User: The target is a rhodanese domain-containing protein from Coemansia.

Target sequence: MLAENSLSLDQIREIEKTGTFNKLKVTLLDVRTSEEVKGGRIEKAVNVPVGELEQDLALAPDLFKKKYGFNLPTHDSKTEALLVYCKSGMRTRRAIDILSKREYKNNLYAYFGGWDEYSNPNTN

Starting minibinder: SSPVARVLAGMSPAALRREMRAAERQLAEVQAYERRNAGRLSRRERRAANFREDYLHYMQVEVKSALQ

Co-folded model of the target and the binder:
Amino acid sequence: MLAENSLSLDQIREIEKTGTFNKLKVTLLDVRTSEEVKGGRIEKAVNVPVGELEQDLALAPDLFKKKYGFNLPTHDSKTEALLVYCKSGMRTRRAIDILSKREYKNNLYAYFGGWDEYSNPNTN
Amino acid sequence: SSPVARVLAGMSPAALRREMRAAERQLAEVQAYERRNAGRLSRRERRAANFREDYLHYMQVEVKSALQ
Repeated sequence: MLAENSLSLDQIREIEKTGTFNKLKVTLLDVRTSEEVKGGRIEKAVNVPVGELEQDLALAPDLFKKKYGFNLPTHDSKTEALLVYCKSGMRTRRAIDILSKREYKNNLYAYFGGWDEYSNPNTN
Repeated sequence: SSPVARVLAGMSPAALRREMRAAERQLAEVQAYERRNAGRLSRRERRAANFREDYLHYMQVEVKSALQ
């Protein structure tokens, strides 16, 4: 189970530069509200608010893409990873529970420091 | 299920909607506190406000789920 350990801010910075982690192409998933994301997000992060995530993971891929403009890596991908963050980690834990029920395991990562740490590294 | 989810599961839809509005008001209050005190909060105070803000967003998610 991924959920016990967070990636560090340094690892997030490296993923921003390379697009990869452990040779996997990373999709950064911001699970904050769409309003929060208007105030900033980690570069290239996509947004699915955690309050919508559980129901929208049940959508067929073409419907999900129509709603959001992208698709997430599949749970069994050997080449892509999903990396989840929120503001301070509480919604990230909820999102991981949701994703785990959809069989995400070996390609699921978390950044519990979140937007708070990312946007204010010297004060955290 | 979480302790929050267990409490909410026993509430009527009307009570849940009141909890949603209360969470919305409290969120606006913490955000106003942060704006009013921008640049003047200690590290501990900033962390506490950030945690409370994240918690209130989480509460809204749980209330919405309970209303479904």

Model: Every structure and binding outcome here is predicted rather than measured.

User: The first round is Y55G. The binder's Tyr55 rests against the target's Met90. What happens?

Model: The design ranks lower. Glycine only grazes Met90, so it probably gives up hydrophobic contact, and it may also loosen the helix.

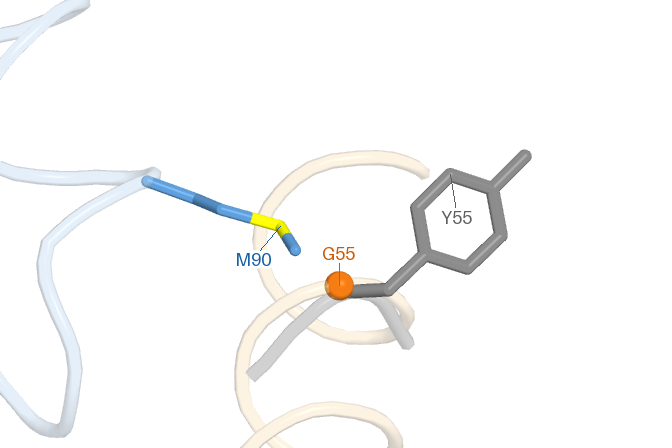
Y55G beside the target's Met90, with the old side chain gray, the new one orange and target residues blue. Only one of the repeated predictions is pictured each time, with dashes for its possible hydrogen bonds; some don't hold up in repeat predictions, and the text doesn't count them.

User: What about E24R with H57R? Glu24 has no steady target contact, while His57 hydrogen-bonds to the target's Glu36 and lies against its Arg91.

Model: The pair ranks far lower, with no reliable bound structure. Arginine at 57 might repel Arg91, but the two mutations can't be separated.

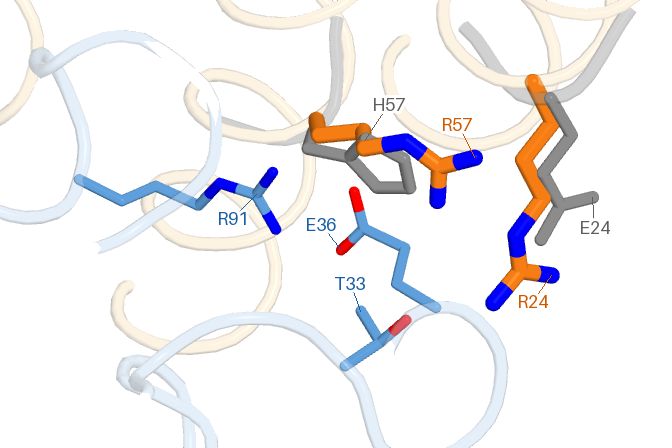
H57R and E24R, with the target's Thr33, Glu36 and Arg91.

User: And A22R, in the binder's second helix? Ala22 makes no lasting contact with the target.

Model: This is expected to be a stronger binder and becomes the best design so far. Arg22 also stays off the target, though the binder's Arg46 now touches the target's Asn120. The contacts don't clearly explain the gain.

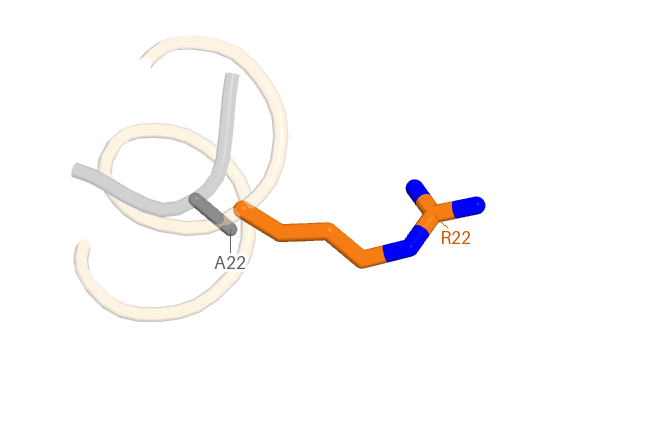
A22R, with no target residue close enough to draw.

User: Keeping Arg22, what does H57D do? His57 sits against the target's Glu36 and Arg91.

Model: It ranks far lower, and its placement becomes uncertain. Aspartate removes the ring and may repel Glu36. A site flanked by opposite charges may suit a neutral side chain best.

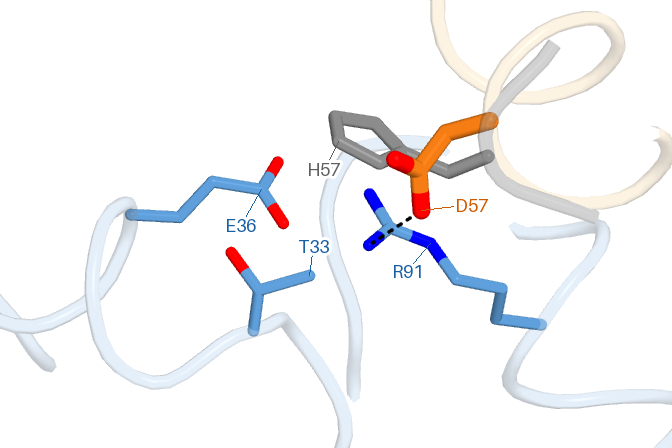
H57D with the target's Thr33, Glu36 and Arg91.

User: Next is A49V, in the third helix. Ala49 has no steady target contact.

Model: The ranking is about the same, so alanine stays. Valine doesn't engage the target either, which probably explains the lack of effect.

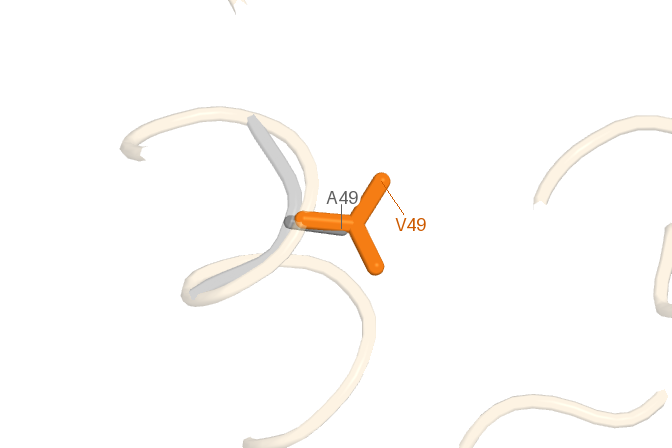
A49V, with no target residue near enough to show.

User: How about D54Y? Asp54 touches the target's Lys87 and Met90, hydrogen-bonds to Ser88 and the backbone from Ser88 to Met90, and forms a salt bridge with Arg91.

Model: A much weaker binder is expected, with no dependable pose. The target's loop appears to cradle a carboxylate with its backbone NH groups, and bulky, neutral tyrosine is a poor substitute.

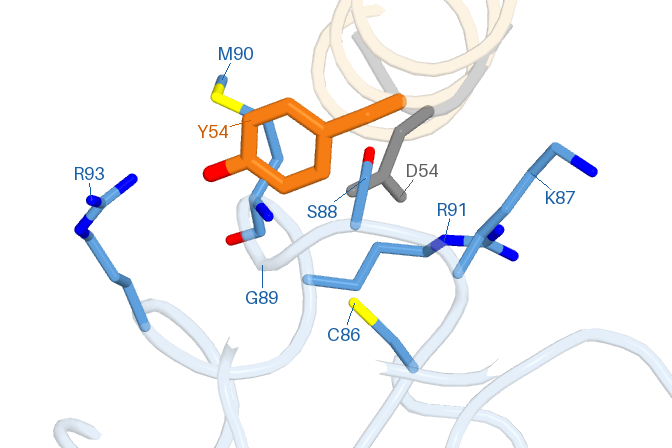
D54Y overlaid on the earlier pose, with the target's Cys86 to Arg91 and Arg93.

User: And D54E, replacing that same loop-bound aspartate?

Model: It ranks higher and is now the best design so far. Glu54 keeps the Arg91 salt bridge, while its backbone hydrogen bonds go to Met90 and Arg91. Amid other shifts, the binder's His57 and Ser65 gain hydrogen bonds to the target's Glu36 and Arg94. The longer acid may let the helix settle more favorably.

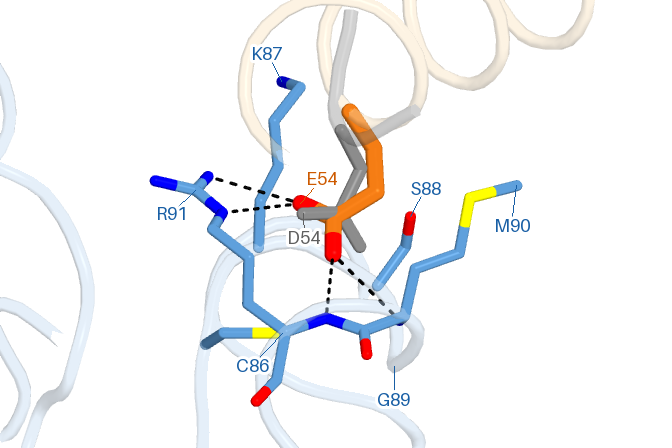
D54E with the target's Cys86 to Arg91.

User: From there, what about E54K with K64L? Glu54 holds the target's Met90 and Arg91, and Lys64 hydrogen-bonds to the backbone of its Gly51.

Model: Together they rank far lower and yield no trustworthy complex. Lysine would bring positive charge beside Arg91, and leucine can't make the Gly51 bond. Either could contribute.

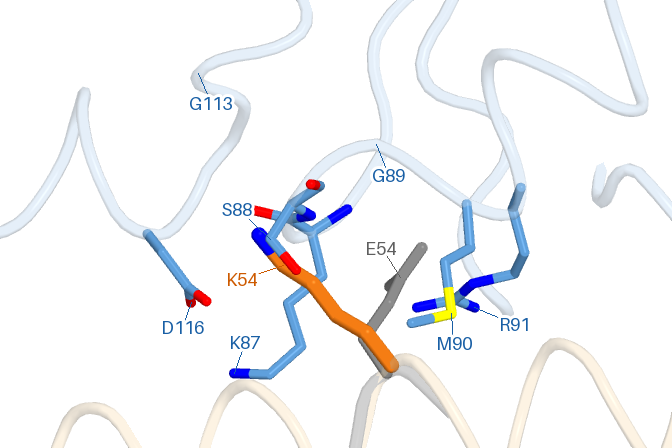
E54K overlaid on the earlier pose, with the target's Lys87 to Arg91, Gly113 and Asp116.

User: What does N50R do? Asn50 lies against the target's Asp116.

Model: The design is expected to bind much more weakly, and its position is unresolved. Although arginine could pair with Asp116, it may be too large here, and the target's Lys87 is nearby.

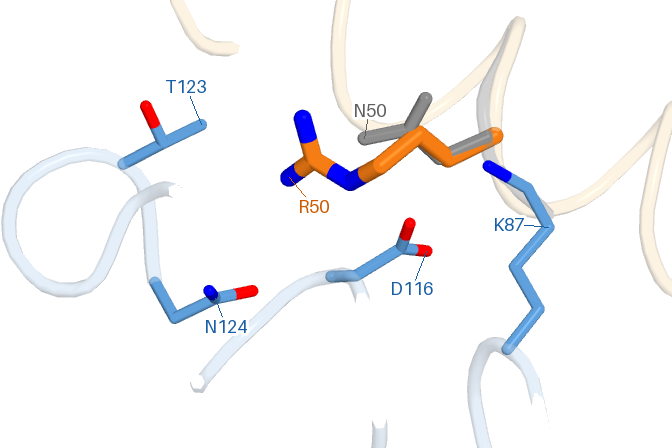
N50R overlaid on the earlier pose, with the target's Lys87, Asp116, Thr123 and Asn124.

User: The next mutation is V61W. Val61 nestles against the target's Val50 and Gly51.

Model: That ranks far lower, with no convincing bound arrangement. The helix probably passes too close to this patch to fit tryptophan's double ring.

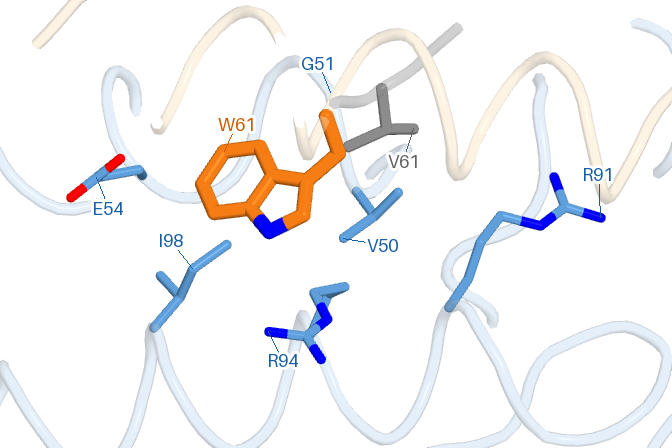
V61W with the target's Val50, Gly51, Glu54, Arg91, Arg94 and Ile98.

User: And N50Y with K64T? The original residues contact the target's Asp116 and Gly51 backbone, respectively.

Model: The ranking falls a long way, and the binder can't be placed reliably. Tyrosine may crowd position 50, as suggested for arginine, while threonine is probably too short to reach Gly51. This round isolates neither effect.

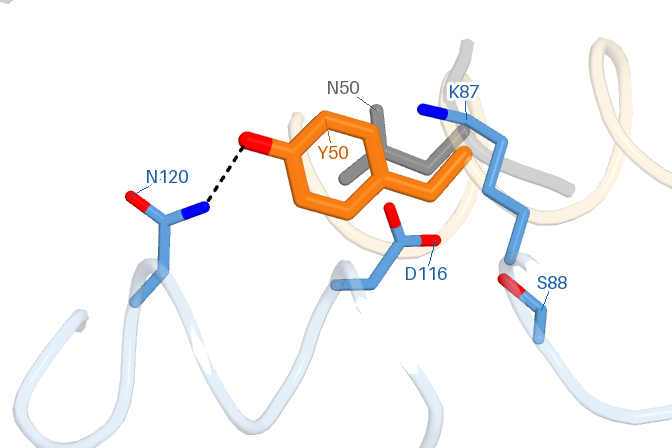
N50Y with the target's Lys87, Ser88, Asp116 and Asn120.

User: How do R47E and F51N fare? Arg47 just brushes the target's Thr123, and Phe51 leans on its Met90.

Model: They are expected to make a far weaker binder, without a settled pose. Losing phenylalanine's hydrophobic contact is a plausible cause, but the charge reversal at 47 may matter too.

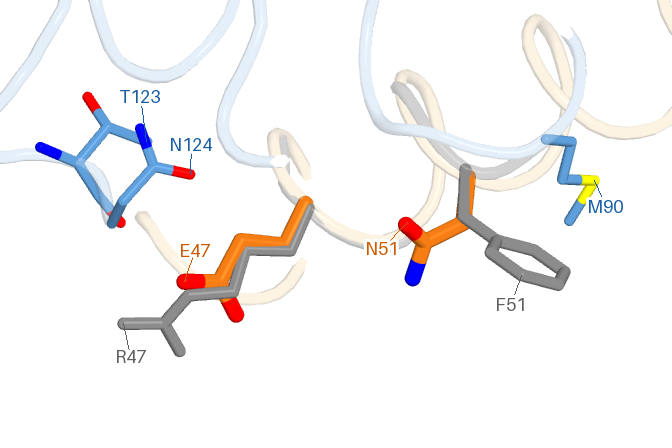
F51N and R47E overlaid on the earlier pose, with the target's Met90, Thr123 and Asn124.

User: What about Y58D? Tyr58 also contacts the target's Met90.

Model: It ranks far lower, and no reliable complex emerges. Replacing a broad ring with a small, charged group probably strips away part of the hydrophobic cover around Met90.

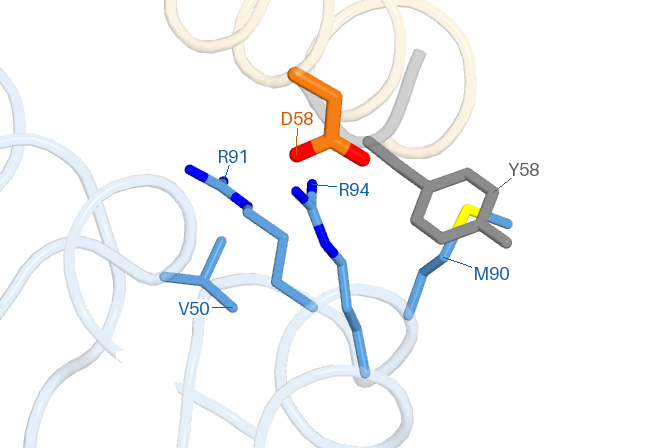
Y58D with the target's Val50, Met90, Arg91 and Arg94.

User: Now E54I alone. Glu54 hydrogen-bonds to the target's backbone and pairs with its Arg91.

Model: The expected binding is much weaker, and the pose is uncertain. Isoleucine can form neither interaction, which supports the idea that this site needs an acid.

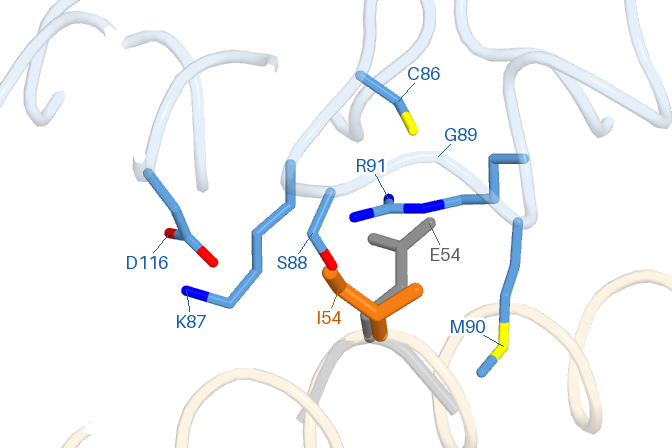
E54I overlaid on the earlier pose, with the target's Cys86 to Arg91 and Asp116.

User: What happens with R46T and H57Y? Arg46 touches the target's Thr123, and His57 sits against its Glu36 and Arg91, hydrogen-bonding to the former.

Model: This pair ranks higher, giving a new best design so far. Thr46 still touches Thr123. Tyr57 lacks the hydrogen bond but lies against Thr33 as well as Glu36 and Arg91. Elsewhere, the binder's Arg43 gains a bond to the backbone of the target's Asn122, and the binder's Glu53 is no longer close to the like-charged Glu36. A larger neutral ring may fit better, though neither mutation can take sole credit.

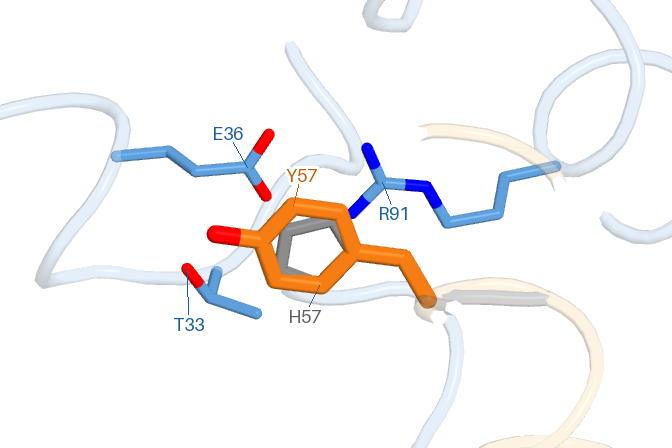
H57Y with the target's Thr33, Glu36 and Arg91.

User: With those kept, what about E54D? Glu54 still bonds to the backbone of the target's Met90 and Arg91 and keeps its salt bridge.

Model: It ranks far lower. Asp54 binds the backbone from Ser88 to Met90 and retains the salt bridge, but the binder's Lys64 loses its bond to the target's Gly51. The shorter acid may shift the helix, although the contacts don't fully explain so large a drop.

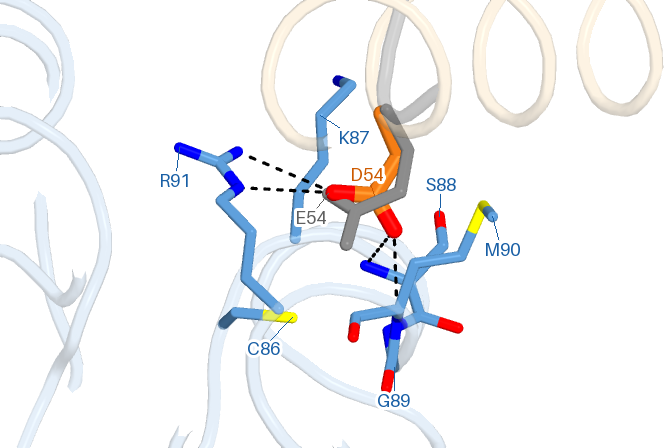
E54D with the target's Cys86 to Arg91.

User: And R43Y with R47N? These arginines hydrogen-bond to the backbone of the target's Asn122 and Thr123, respectively.

Model: A much weaker binder is expected. Neither replacement keeps a steady contact, and the binder's Thr46 and Lys64 lose their holds on Thr123 and Gly51. The long arginines probably tether this end of the helix, though their separate contributions are unknown.

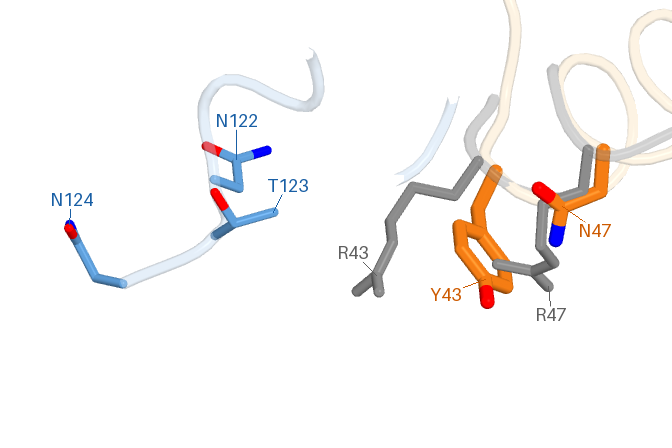
R43Y and R47N with the target's Asn122, Thr123 and Asn124.

User: Which design is best overall?

Model: The one carrying A22R, R46T, D54E and H57Y. It ranks far higher than the start, and its interface is predicted with confidence.

Final sequence: SSPVARVLAGMSPAALRREMRRAERQLAEVQAYERRNAGRLSRRETRAANFREEYLYYMQVEVKSALQ

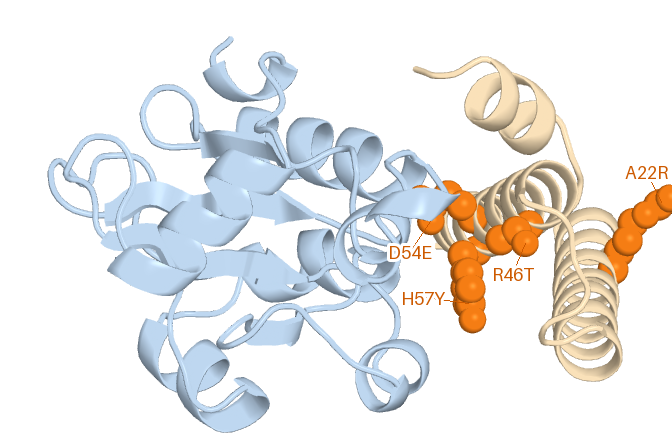
The final complex, with the target pale blue, the binder pale orange and side chains that differ from the start as orange spheres.

User: What does this target want from a binder?

Model: The predictions favor one helix built around an acid at 54, preferably glutamate, that meets the target's backbone at Met90 and Arg91 and pairs with Arg91. They favor aromatic rings at 51, 55 and 58 around the target's Met90, a neutral ring at 57 between its Glu36 and Arg91, and compact side chains at 50 and 61.

At the edges, the favored design has Arg43, Arg47 and Lys64 reaching the target's backbone, with support coming only from paired mutations. Its Glu53 and Glu62 form salt bridges with the target's Lys87 and Arg94, though neither is varied. The predictions argue against removing the acid at 54, charge at 57, bulk at 50 or 61, and losing the rings around Met90.